Mutating a minibinder against a grass protein

An isoleucine flanked in sequence by two cysteines marks this site, a patch made mostly of loops, with a methionine, a glutamate and a tyrosine nearby. The target is a beta-1,3-N-acetylglucosaminyltransferase family protein from the PACMAD clade, or possibly one domain of it.

Target sequence: METLKMVKNIALLLLLFSNSNPGNAAGACSLSDLAVTQAAVPSKANVYAVTVENRCICTQANVKLACDGFSSSVAVDPGVLSVDGKLCTLNGGRPIGMGPEYAVKFSYASPSQFAFKPVSSSIACS

Starting minibinder, 77 residues: PSREALAAELERLFRRGERERIRRFFRRLGLDVAAMDDQYDFIRSRNDDPEKAARLFRYFAERALEREEARRRRRAQ

All structures here are models, and the changes in binding are computed estimates that no experiment has checked. The binder meets the site mainly through helices 3 and 4. Each round makes one mutation in the reference, meaning the best design so far.

Round 1 makes E9R in helix 1, where the glutamate has no lasting contact with the target. The mutation is predicted to be neutral, and the starting design remains the reference. The arginine finds no steady partner either, so the charge reversal probably lies too far from the interface to matter.

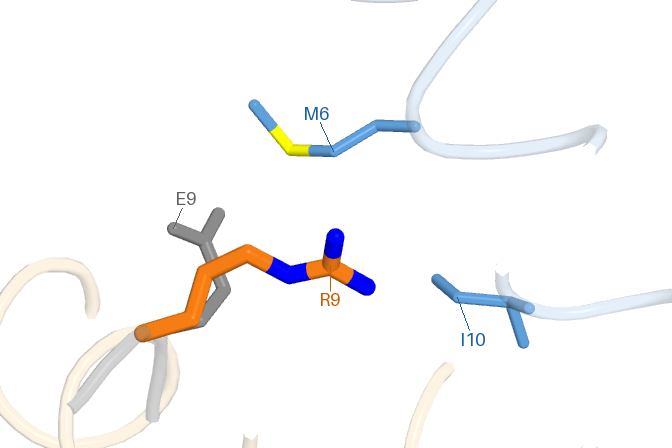
E9R with target M6 and I10, showing the old side chain in gray, the new one in orange and target residues in blue. Here and below, any dashes link polar atoms that lie close in one sampled model; the text follows the consensus of the predictions, so the two can differ.

Round 2 makes R46M in helix 3, replacing an arginine that only grazes target P95 and Y102. Predicted affinity decreases sharply, and R46 stays. The variant cannot be placed on the target with confidence. Such faint contacts do not explain so large a loss, though the arginine might contribute through its charge or by supporting the binder's fold.

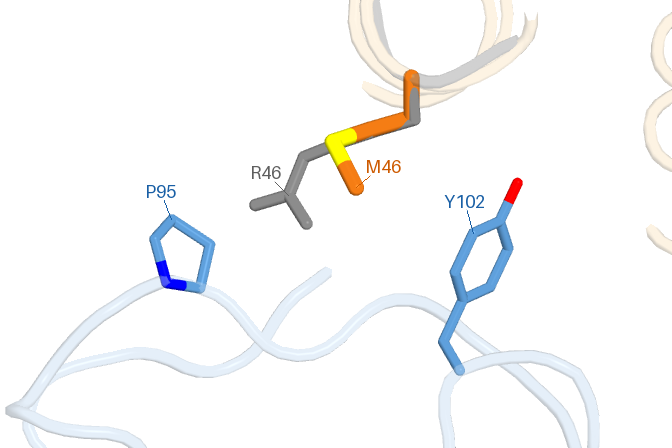
R46M overlaid on the reference pose, with target P95 and Y102.

In round 3, N47D changes a loop asparagine that hydrogen bonds to target Y102. Predicted binding is much stronger, and this becomes the reference. The aspartate keeps the hydrogen bond while the binder shifts, bringing its I43 against target Y102 and taking its Y59 off target M98. A carboxylate is a good acceptor for a tyrosine hydroxyl, which may explain the gain together with the new packing.

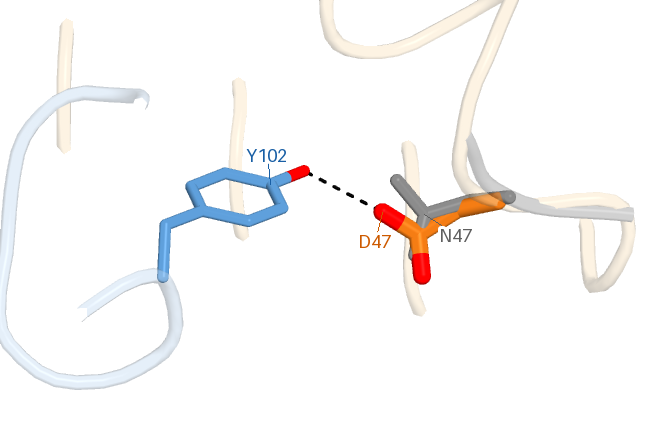
N47D beside target Y102.

Round 4 brings L56N to helix 4, where the leucine lies against target E101 and Y102. Predicted affinity increases, so the reference now carries N47D/L56N. The asparagine has the same neighbors, but the pose adjusts and binder R55 takes over from K52 in the salt bridge to target E101. A polar amide may suit the edge of a charged glutamate better than a hydrocarbon does.

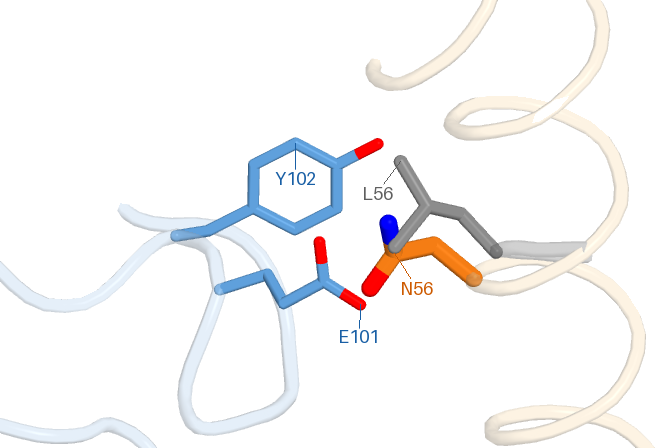
L56N with target E101 and Y102.

Round 5, A35G, removes a helix 3 methyl group that rests on target I57. The variant is predicted to bind more weakly and is set aside. In a shifted pose, the glycine only brushes target I57, C58 and C125. The likely cost is a small hydrophobic contact, perhaps compounded by glycine's tendency to loosen a helix.

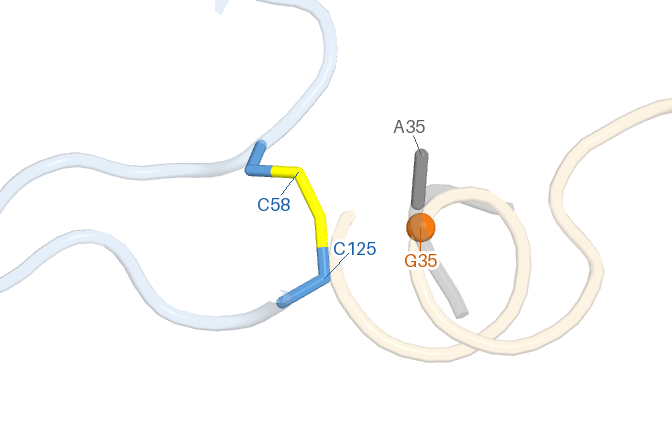
A35G near target C58 and C125.

Round 6 makes Y59K in helix 4, where the ring sits against target G99 and P100. This is predicted to be harmful, and the tyrosine is kept. The lysine skims target M98 and E101, and the binder moves. Its N56 gains a hydrogen bond to target Y102 and its R63 reaches target I57, but its R55 loses the salt bridge and its F60 leaves target M98. A flexible chain probably covers the glycine and proline less well than a flat ring.

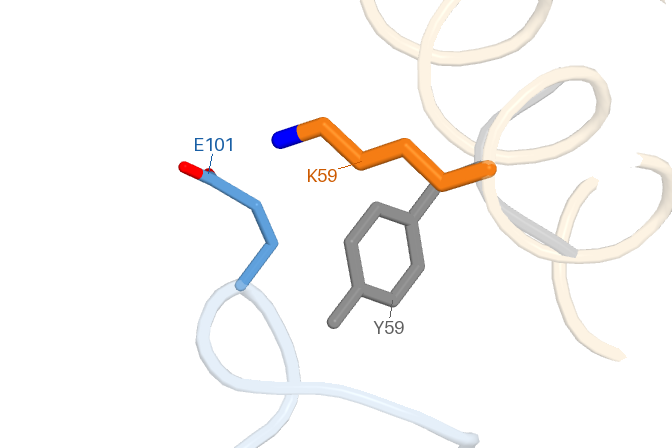
Y59K beside target E101.

In round 7, R63Y replaces a helix 4 arginine that leans on target M98. Predicted binding is far weaker, leaving the reference unchanged. The tyrosine contacts target I57 and M98 and hydrogen bonds to the backbone of the target's own R55, while binder N56 bonds to target Y102. However, the pose shifts and binder R55 parts from target E101. Accommodating the ring may cost more across the interface than it gains locally.

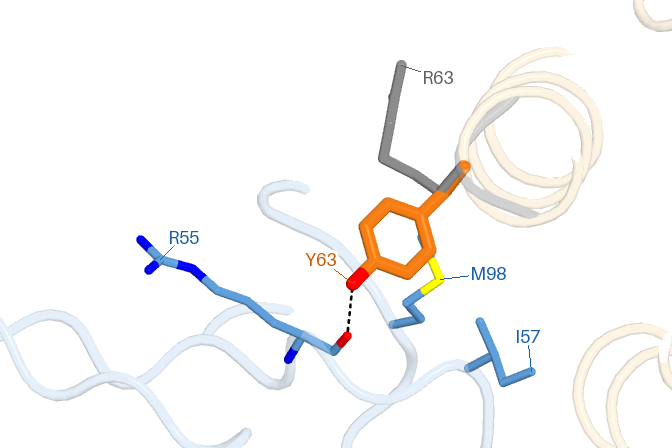
R63Y with target R55, I57 and M98.

Round 8 makes D38E in helix 3. The aspartate hydrogen bonds to both the backbone and side chain of target T59, and nestles against that residue and target C125. The mutation is predicted to be strongly deleterious and is dropped. Glutamate preserves the hydrogen bonds but touches target A124 in place of C125. As the pose moves, binder Q39 loses its packing against target I57, although binder N56 gains a bond to target E101. The extra methylene seems to push the helix out of position.

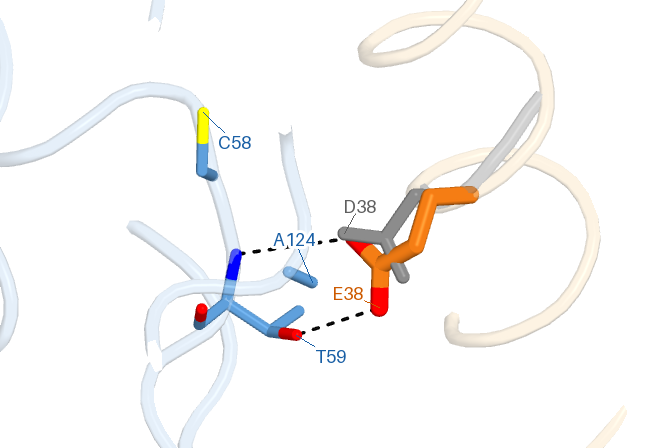
D38E with target C58, T59 and A124.

Round 9, R67M, changes a helix 4 arginine that touches target G27 and I57 and hydrogen bonds to the G27 backbone. Predicted affinity is essentially unchanged, and the reference keeps R67. Methionine gives up the hydrogen bond but lies against target A26, G27 and I57, suggesting that the bond is worth little or that packing offsets it.

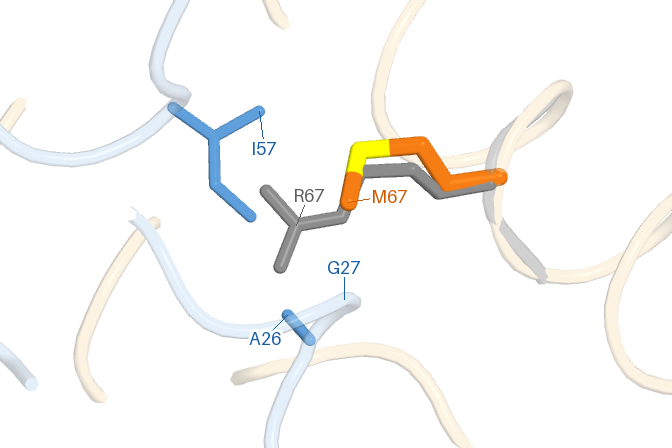
R67M with target A26, G27 and I57.

In round 10, R55E reverses the charge of the helix 4 residue that forms the salt bridge with target E101. Predicted affinity decreases, so the arginine stays. The new glutamate has no stable target contact. Binder N56 gains a hydrogen bond to target Y102, and binder R67 moves its packing from target G27 to A28. Neither appears to make up for replacing an attractive charge pair with a potentially repulsive one.

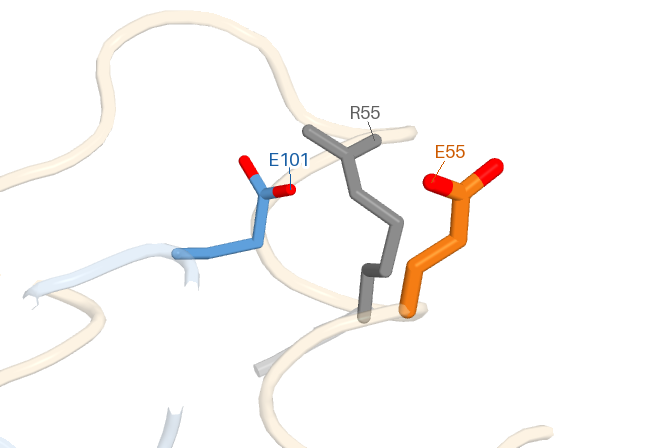
Binder mutation R55E with target E101.

Round 11 makes R67L, again replacing the arginine that reaches target G27 and I57. The change is predicted to be harmless, though it brings no gain and is not adopted. Leucine touches only target I57, which binder R63 also reaches after a shift in pose. The contact with target G27 therefore looks dispensable.

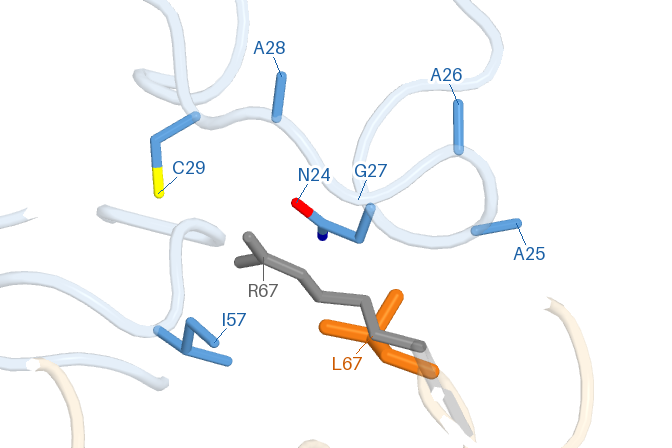
R67L with target N24 through C29 and I57.

Round 12 makes F42R in helix 3, where the ring lies among target T59, P95, I96, G97 and Y102. Predicted binding is much weaker, and F42 is retained. No reliable bound arrangement emerges for the variant. The phenylalanine probably acts as a central hydrophobic anchor, in a place where a charged group would be costly to bury.

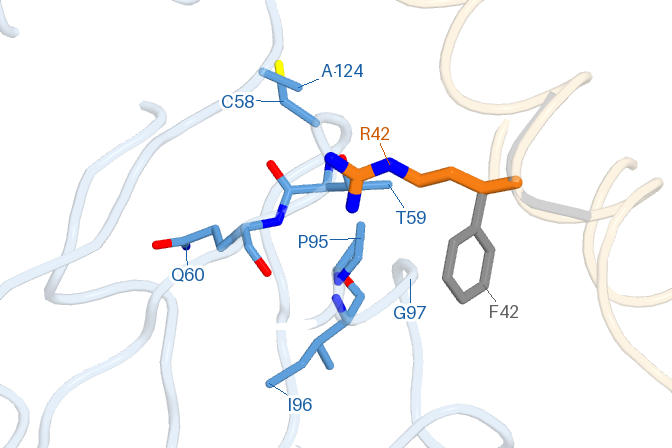
F42R overlaid on the reference pose, with target residues including T59, P95, I96 and G97.

In round 13, D38N removes the charge from the aspartate that bonds to target T59 and touches C125. This is predicted to be neutral, and the reference stands. Asparagine reproduces both the hydrogen bonds and the packing. Set beside D38E, this suggests that length matters more than charge here.

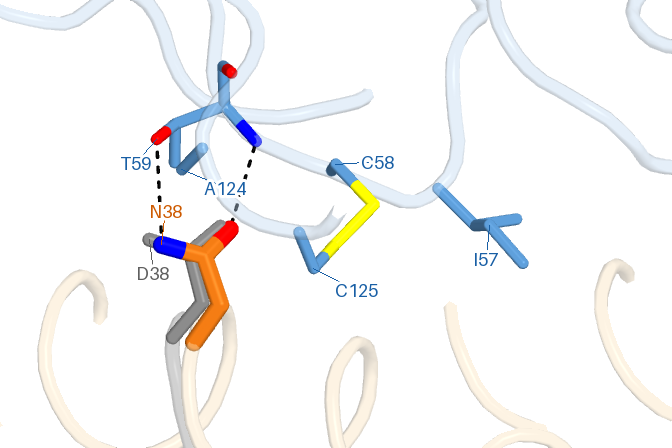
D38N with target I57, C58, T59, A124 and C125.

Round 14, N56F, puts a ring in place of the amide lying against target E101 and Y102. The variant is predicted to bind more weakly, so N56 remains. Phenylalanine touches the same residues, and the contacts alone do not explain the loss. Since leucine also trails asparagine, a small polar group seems the better match.

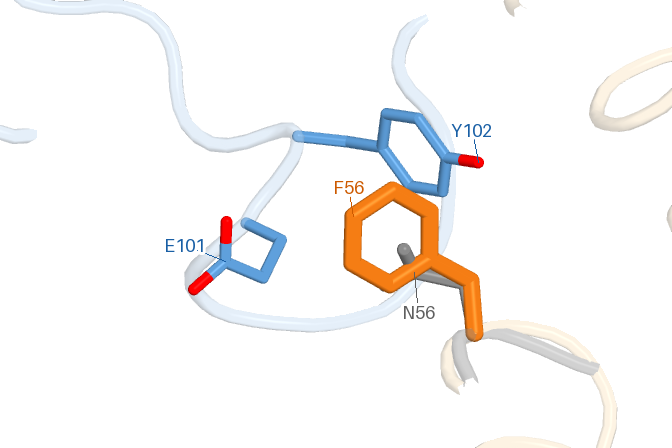
N56F with target E101 and Y102.

Round 15 makes Y59R, replacing the tyrosine that covers target G99 and P100. The mutation is predicted to be deleterious and is not kept. Arginine settles on target M98 instead, while binder N56 hydrogen bonds to target E101 and Y102 and binder R63 meets target I57. As with lysine, leaving the glycine and proline uncovered probably outweighs the additions.

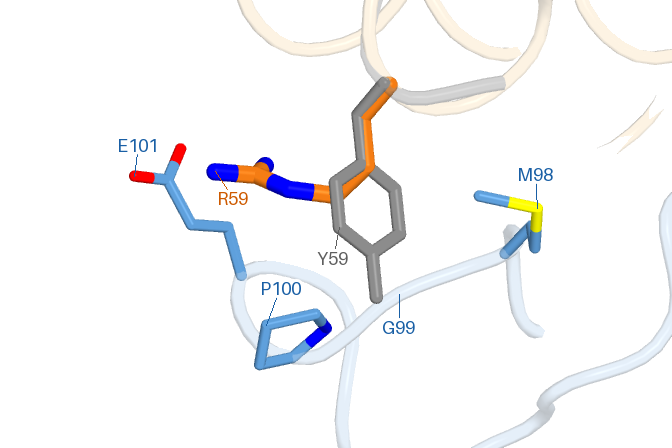
Y59R with target M98, G99, P100 and E101.

In round 16, F60M replaces a helix 4 ring that rests against target I57 and M98. Predicted binding is about as strong as before, and the reference keeps F60. Methionine holds the same partners. With a shift in pose, binder Q39 contacts target G97 and M98 and bonds to the M98 backbone, while binder R67 leaves target I57. A flexible hydrophobic side chain apparently serves as well as the ring.

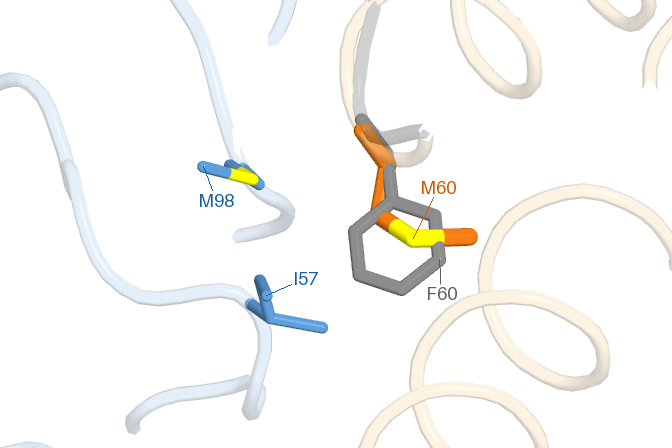
F60M with target I57 and M98.

Round 17 makes R63F at the arginine that lies on target M98. Predicted affinity decreases, and R63 stays. Phenylalanine contacts target I57 and M98, the pose shifts, and binder N56 bonds to target Y102, but binder R55 again loses target E101. That shared loss may be part of why both rings fall short, though it does not explain the larger penalty for tyrosine.

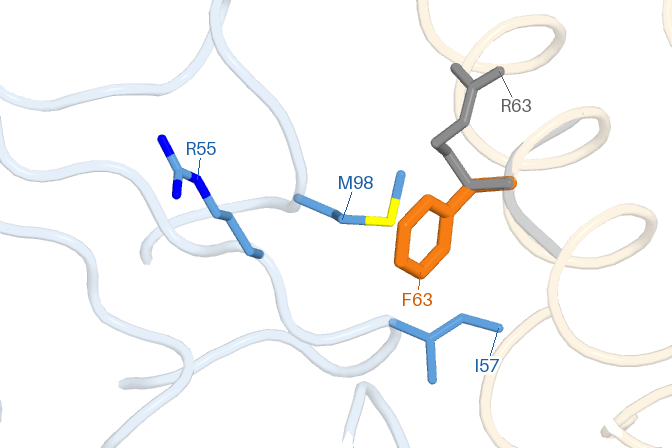
R63F with target R55, I57 and M98.

The best design overall is N47D/L56N. It is predicted to bind much more tightly than the starting design, and its interface is modeled with confidence.

Final sequence: PSREALAAELERLFRRGERERIRRFFRRLGLDVAAMDDQYDFIRSRDDDPEKAARNFRYFAERALEREEARRRRRAQ

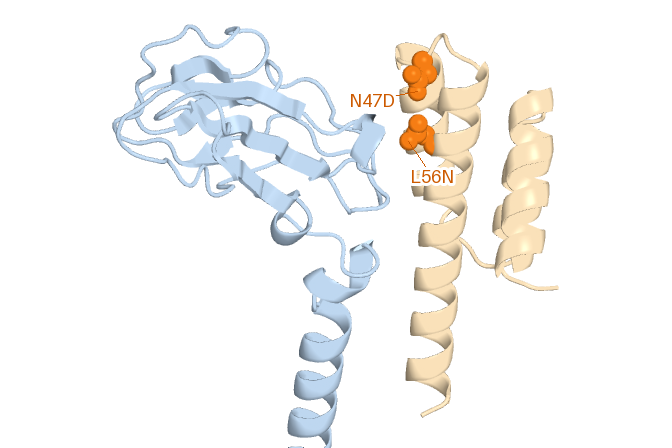
The final complex, with the target in pale blue, the binder in pale orange and the N47D/L56N side chains as orange spheres.

For this target, the predictions favor a helix 3 with phenylalanine at 42, alanine at 35 against target I57, and a short hydrogen bonding residue at 38, either aspartate or asparagine, against target T59. They favor keeping binder R46 and following it with aspartate at 47 for target Y102. On helix 4, they favor arginine at 55 and a small polar residue at 56 beside target E101, tyrosine at 59 over target G99 and P100, and arginine at 63 on target M98. There is more freedom at binder position 60, which accepts methionine, and at 67, which accepts methionine or leucine. The binder changes to avoid, on these predictions, are glycine at 35, a longer side chain at 38, arginine at 42, methionine at 46, an acid at 55, bulky hydrophobic groups at 56, long basic side chains at 59 and aromatic rings at 63.